The target is the regulatory protein RecX from Chloroflexota, possibly a single domain of it.

Target sequence: MTTSYDPNKTTERAFLEAIKYISYRPRTEHETRTKLLKSNFQSKVVETTITRCYENNLLNDHQFATLWVESRSNSNPKSIFLIKRELMEKGINREISTAATQSISDEQNIIKATHKKSRSIRHLSKDQFNKKLTNHLLRKGFNIHLIQKVTCEAWTNRNNN

Starting binder sequence: MDKEIKKKYEEILKETHKKLFKVLKIFAKNNGIKLSEEEILEIVYSIIIKGRKQEDAPEVLEILD

Folding the sequences together gives this model.
């Protein structure tokens, strides 16, 4: 059984829901589309609403990716591979992900990750320190050659800033 | 560094909050709901605060650390 709609009211409700969703934090286009679909708006209404979000400068996947990369290079250092994978899980396309990661390097990020982790484990034995640091860096997505390079000195330098 | 990233998010969201205010005003008018601008502003802040409480979960921390 089909119910009567007022498409203008449905579109206004969808736009209100999108802007409420975005109001706490920036969202990707994919996140916003997914939210609206889960709220049972029809696909046509959802796409109209996404267009309105762009027209109002409420969505910007490039800006989202830039901020994501800054966080994952400075506050929670990860490899470029893992950062790109996370961006793709958020629905950011490959072109934007590649552009956003151009200014960072695994060599810089692994040094930051090593310094942050070394502070919390500085009191361990050399063997335990190296094991925990290596496992941490593997979980952050760094390759074994870089990990071996930084762990060579990390225990000796564990008390440095 | 966490403070600077949070500040950048807040600056981006300033325009979004202005748009939310305008959309709520239009929505109220279209549905015959009489709200003062002060009442609309209270609703905007309520949405932001409620979203923050819901976003205290680990998944929000992925963005803000």
């Amino acid at each position: 059984m089909t119910t009567s709609y007022d498409p203008n009211k449905t579109t206004e409700r969808a736009f209100l829901e999108a802007i409420k969703y975005i109001s706490y934090r920036p969202r990707t286009e994919h996140e916003t589309r997914t939210k609206l679909l889960k709220s049972n708006f029809q696909s046509k209404v959802v796409e109209t609403t996404i267009t309105r979000c762009y027209e109002n400068n409420l969505l910007n996947d490039h800006q989202f990716a830039t901020l994501w990369v800054e966080s994952r290079s400075n506050s929670n250092p990860k490899s470029i591979f893992l950062i790109k994978r996370e961006l793709m899980e958020k629905g950011i396309n490959r072109e934007i992900s590649t552009a956003a990661t151009q200014s960072i390097s695994d060599e810089q990020n692994i040094i930051k990750a090593t310094h942050k982790k070394s502070r919390s484990i500085r009191h361990l034995s050399k063997d335990q320190f190296n094991k925990k640091l290596t496992n941490h860096l593997l979980r952050k997505g760094f390759n074994i050659h870089l990990i071996q390079k930084v762990t060579c000195e990390a225990w000796t330098n564990r008390n440095n800033n | 560094m966490d403070k600077e990233i949070k500040k950048k998010y807040e600056e981006i969201l300033k325009e979004t909050h202005k748009k939310l205010f305008k959309v709520l005003k239009i929505f109220a008018k279209n549905n015959g709901i009489k709200l003062s601008e002060e009442e609309i502003l209270e609703i905007v802040y309520s949405i932001i605060i409620k979203g923050r409480k819901q976003e205290d979960a680990p998944e929000v921390l992925e963005i803000l650390d």

All structures and outcomes here are computed, and none has been checked by experiment.

## Step 1: Y9N + L64I

The binder's Tyr9, in helix 1, packs against target Pro26 and Leu67, while its loop residue Leu64 has no steady contact. With Y9N + L64I, the modelled interface deteriorates sharply, and the starting sequence remains the working design. The variant cannot be placed with confidence. Losing an aromatic ring from a nonpolar patch is a plausible cause, though the two substitutions are not separated.

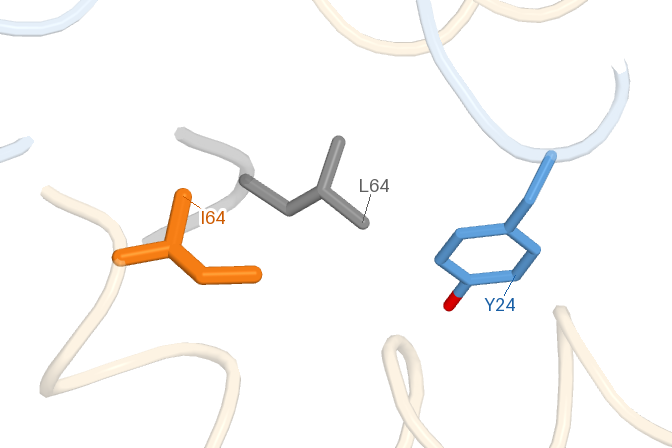
L64I near target Tyr24, with the variant laid onto the earlier pose; old side chains are gray, new ones orange and target residues blue. Throughout, dashed lines are the polar contacts of just the one model drawn; the text counts only contacts that most of the models share.

## Step 2: K19N

Lys19 in binder helix 1 hydrogen-bonds to target Asn56 and lies against Asn56 and Leu58. K19N underperforms in silico and is dropped. No reliable pose emerges, but asparagine is probably too short to supply both lysine's polar reach and its aliphatic packing.

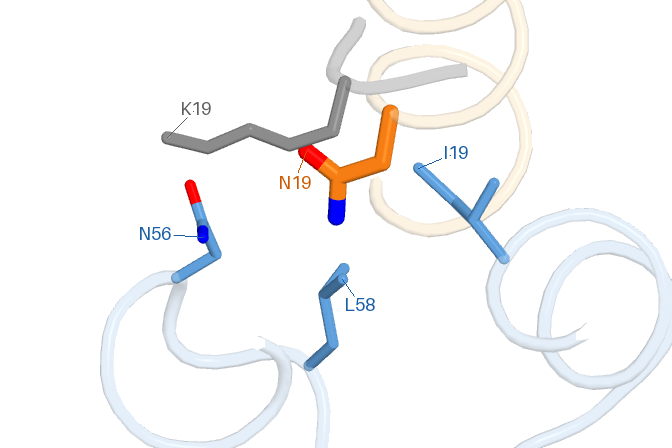
K19N laid onto the earlier pose, with target Ile19, Asn56 and Leu58.

## Step 3: L13Q + L20I

In binder helix 1, Leu13 rests on the target stretch from Ser23 to Pro26, and Leu20 touches target Ile19. Predicted affinity increases with L13Q + L20I, which becomes the working design. The pose shifts. Gln13 hydrogen-bonds to the backbone of target Ser23 and Tyr24 while still packing on Arg25 and Pro26, and Ile20 reaches Ser23 as well as Ile19. An amide likely suits this exposed backbone better than leucine does, although either substitution could be responsible.

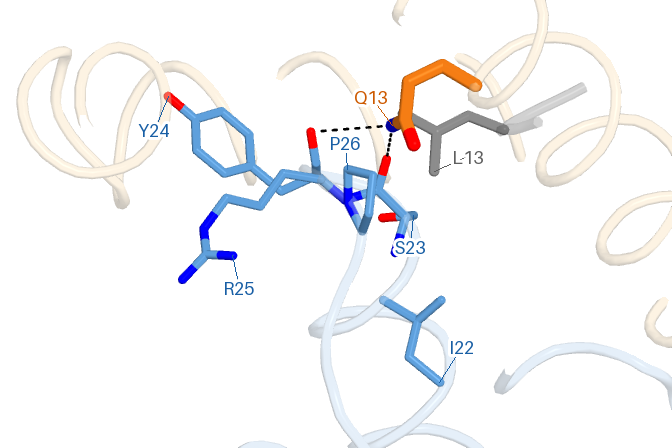
L13Q with target Ile22, Ser23, Tyr24, Arg25 and Pro26.

## Step 4: K50Q

Lys50, in binder helix 2, makes no lasting contact with the target. The calculation favors K50Q, and it is carried forward. Gln50 packs against target Lys20, and binder Ile47 gains contact with target Ile19. Removing a positive charge beside a target lysine probably lets the helix settle there.

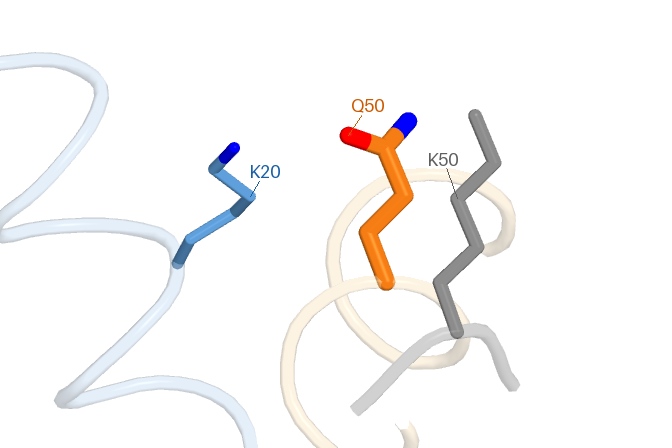
K50Q with target Lys20.

## Step 5: E55Q + E59L

In the binder's loop, Glu55 grazes target Tyr21 and Arg27, and Glu59 forms salt bridges with Arg25 and Lys90. E55Q + E59L is disfavored by the calculation and set aside. Gln55 only brushes target Tyr24, while Leu59 packs on Arg25 without the salt bridges. Taking two acids away from a basic surface may explain the loss.

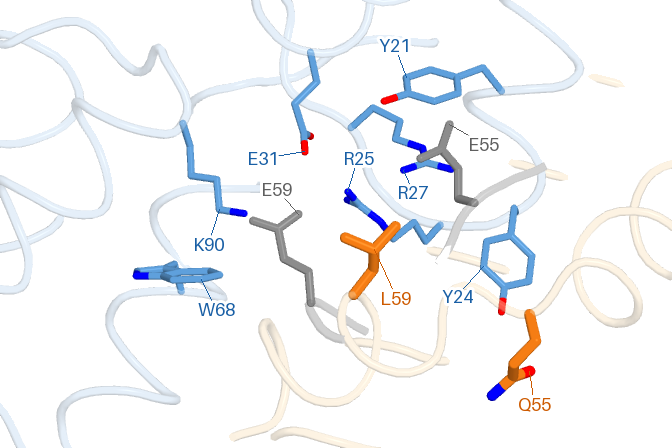
E55Q + E59L with target Tyr21, Tyr24, Arg25, Arg27, Glu31, Trp68 and Lys90.

## Step 6: T16V

Thr16 in binder helix 1 sits at the edge of contact with target Ile22 and Leu58. T16V leaves predicted affinity essentially unchanged and is not adopted. The similarly sized valine touches the same residues just as lightly, suggesting that the hydroxyl matters little.

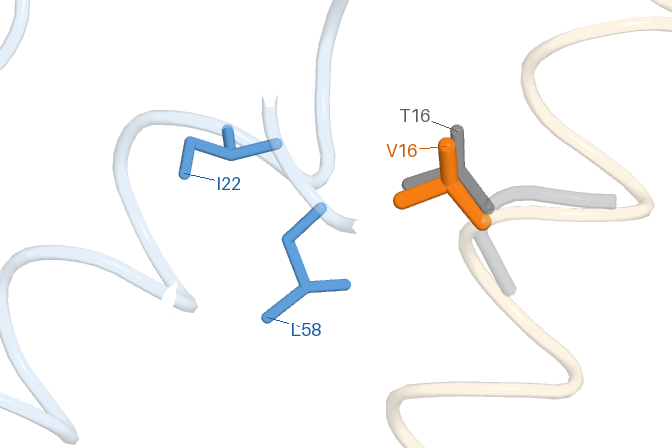
T16V with target Ile22 and Leu58.

## Step 7: R52F + A57L

Arg52 in binder helix 2 packs on target Tyr24, whereas Ala57 in the loop has no steady partner. The modelled interface deteriorates with R52F + A57L, so neither is kept. Phe52 still meets Tyr24, and Leu57 finds no partner. Elsewhere, binder Ile63 loses target Leu67 and Trp68, which may reflect a disturbed loop.

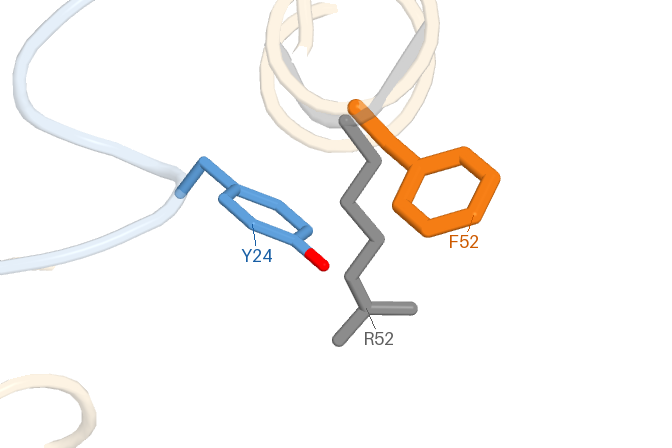
R52F with target Tyr24.

## Step 8: R52I + A57L

R52I + A57L replaces the same Tyr24-facing arginine with an aliphatic residue and repeats the loop substitution. It underperforms the working design in silico and is discarded. Ile52 packs on target Tyr24, and the surrounding contacts change as in step 7. Both variants lose arginine and gain Leu57, so either change could carry the cost.

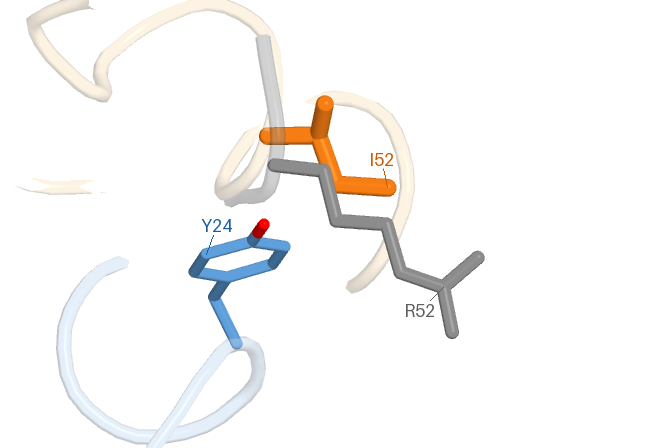
R52I with target Tyr24.

## Step 9: V23I + E55S

Val23 in binder helix 1 contacts target Phe15 and Asn56, and loop residue Glu55 lies loosely against target Tyr21 and Arg27. V23I + E55S outperforms the working design in silico and replaces it. Ile23 extends its packing to target Ile19 and Leu58, while Ser55 rests on Tyr24 and hydrogen-bonds to Arg27. The extra carbon plausibly fills a nonpolar hollow, and the short serine may let the loop approach more closely. Their separate contributions are unknown.

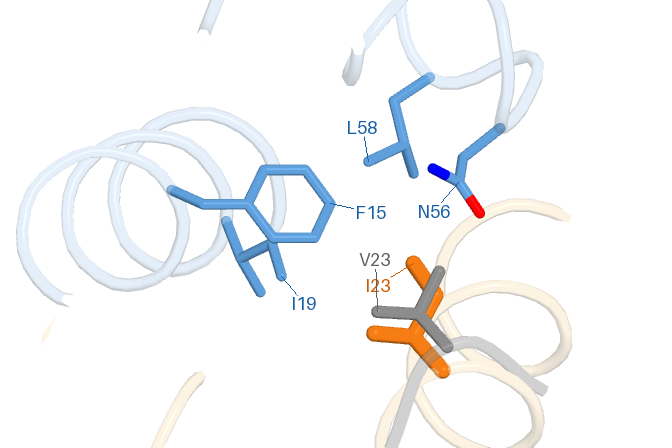
V23I with target Phe15, Ile19, Asn56 and Leu58.

## Step 10: I5V + E59I

Ile5 in binder helix 1 packs against target Glu70 and Ser71, and loop residue Glu59 now only skims Tyr24. Predicted affinity decreases with I5V + E59I, and the pair is dropped. Val5 keeps the same partners with a smaller side chain, and Ile59 lies against target Arg25 and Arg27. Thinner packing at position 5 or the loss of an acid near two arginines could account for it.

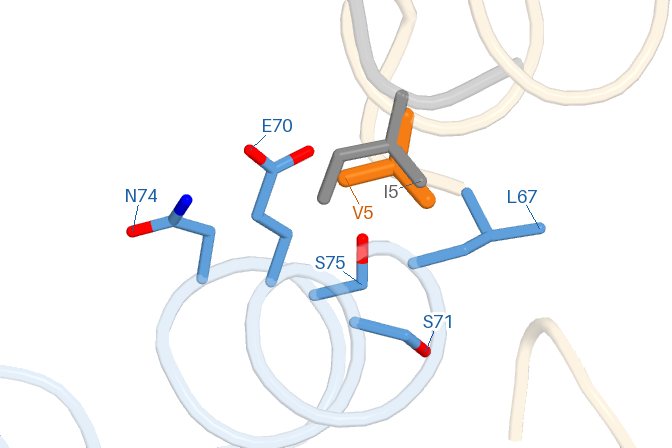
I5V with target Leu67, Glu70, Ser71, Asn74 and Ser75.

## Step 11: L64F

Leu64, in the binder's loop, makes marginal contact with target Ser71 and Arg72. The calculation disfavors L64F, so leucine stays. The new ring has no steady target contact, and its neighbour Ile63 comes away from target Pro26, Phe64 and Leu67. The added bulk seems to unseat that neighbour.

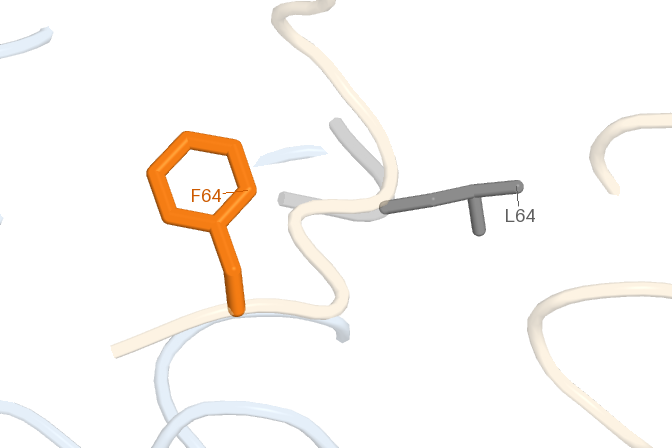
L64F, with the old binder laid onto the new pose and no target residue near enough to draw.

## Step 12: I48V

Ile48 in binder helix 2 lightly touches target Ser23 and Tyr24. I48V underperforms in silico and is not kept. Valine makes the same faint contacts, but binder Lys8 loses target Leu67 and binder Ile23 loses Leu58. These distant changes suggest that Ile48 helps hold the binder's helices in position.

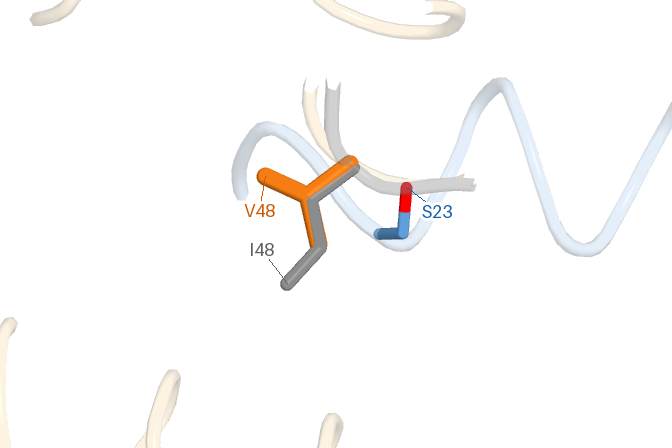
I48V with target Ser23.

## Step 13: I48Q

I48Q puts a polar side chain in place of the same isoleucine beside target Ser23 and Tyr24. Predicted affinity decreases steeply, and Ile48 is retained. Direct contact remains faint, yet binder Gln50 loses its hydrogen bond to target Lys20, and binder Glu62 its salt bridge with Lys90. If position 48 supports the fold through nonpolar packing, an amide would be more disruptive than valine, which fits both results.

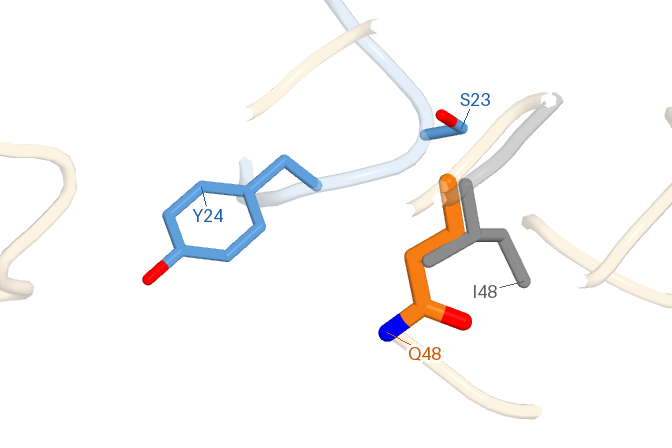
I48Q with target Ser23 and Tyr24.

## Step 14: I48V + I63F

I48V + I63F changes both Ile48, near target Ser23 and Tyr24, and binder loop residue Ile63. The latter packs on target Pro26, Phe64, Leu67 and Trp68, and its backbone hydrogen-bonds to Ser71 and Arg72. The modelled interface deteriorates, and the working design stands. Val48 grazes only Ser23, while Phe63 preserves the packing but loses the Ser71 bond. Since I48V was disfavored alone, it may be enough to explain the result.

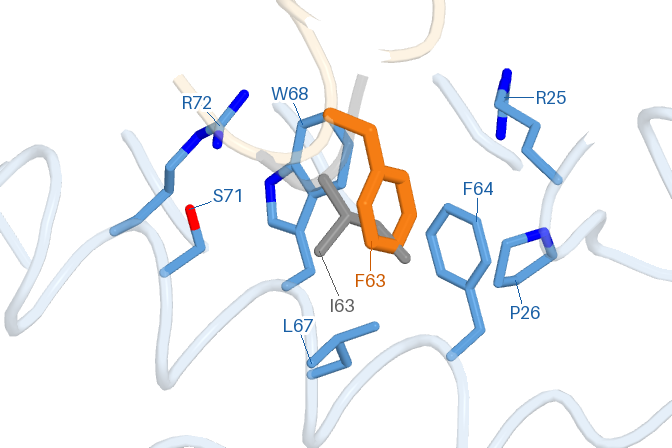
I63F with target Arg25, Pro26, Phe64, Leu67, Trp68, Ser71 and Arg72.

## Step 15: I49E + I63F

Ile49 in binder helix 2 has no steady target contact, while Ile63 occupies the patch around target Trp68. I49E + I63F performs about as well as the working design in silico and is not carried forward. Glu49 makes no lasting contact either. Phe63 adds target Arg25 to its packing but loses both backbone hydrogen bonds, so the patch appears to accept a ring without clear benefit.

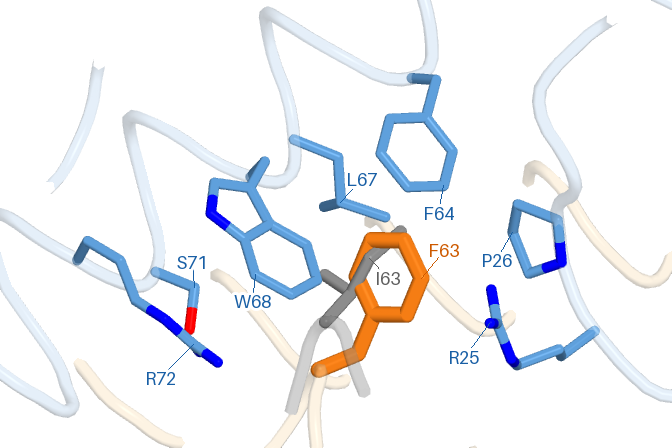
I63F against target Arg25, Pro26, Phe64, Leu67, Trp68, Ser71 and Arg72.

## Step 16: I5T + Q54M

Binder Ile5 lies on target Glu70 and Ser71, and Gln54, in helix 2, brushes target Glu17, Lys20 and Lys35. With I5T + Q54M, the modelled interface holds level, and the working design is unchanged. Thr5 keeps only Ser71. Met54 packs on target Glu17, Lys20, Tyr21 and Lys35, and its backbone hydrogen-bonds to Lys35. A gain at one site may be offsetting a loss at the other.

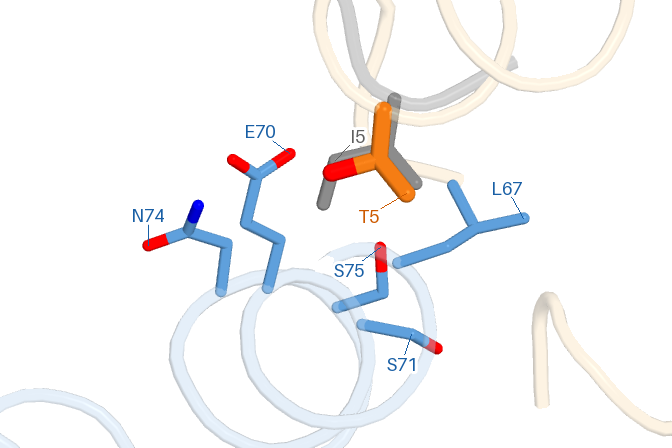
I5T with target Leu67, Glu70, Ser71, Asn74 and Ser75.

## Step 17: I5T

I5T alone changes the helix 1 isoleucine that faces target Glu70 and Ser71. It is disfavored by the calculation and dropped. Thr5 again loses Glu70, and binder Gln13 slips off target Pro26. Position 5 probably needs isoleucine's nonpolar bulk, and the comparison suggests that Q54M compensated in step 16.

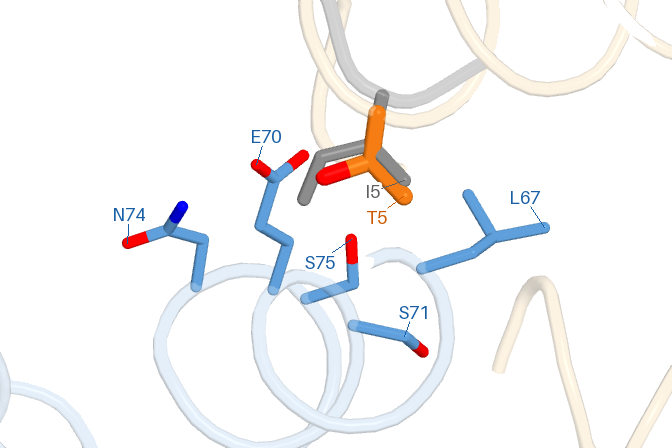
I5T beside target Leu67, Glu70, Ser71, Asn74 and Ser75.

## The resulting design

The best design overall comes from step 9 and carries L13Q + L20I + V23I + K50Q + E55S. It far outperforms the start in silico, and its interface is predicted with confidence.

Final binder sequence: MDKEIKKKYEEIQKETHKKIFKILKIFAKNNGIKLSEEEILEIVYSIIIQGRKQSDAPEVLEILD

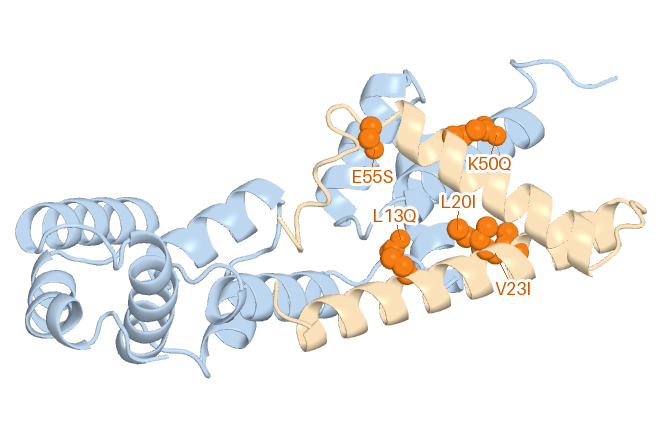
The final complex, with the target pale blue, the binder pale orange and side chains that differ from the start as orange spheres.

## What the predictions favor against RecX

Along binder helix 1, the predictions favor nonpolar bulk in three places: Ile5 on target Glu70 and Ser71, Tyr9 on Pro26 and Leu67, and Ile20 and Ile23 around target Ile19. Long polar side chains complete this face, with Gln13 and Lys19 bonding to target backbone and Lys8 pairing with Glu70.

In helix 2, they favor neutral Gln50 beside target Lys20, and the best design retains Arg52 against Tyr24. In its loop, small, polar Ser55 meets target Arg27, and nonpolar Ile63 fills the patch around Trp68. Acidic Glu62 and Asp65 pair with target Lys90 and Arg72.

The single substitutions argue against threonine at binder position 5, asparagine at 19, lysine at 50, phenylalanine at 64, and valine or especially glutamine at 48. Nonpolar replacements of Arg52 or Glu59 also look unfavorable, though they appear only in pairs. Ile48 and Leu64 are worth preserving despite their slight target contact, probably because they position the residues that carry the interface.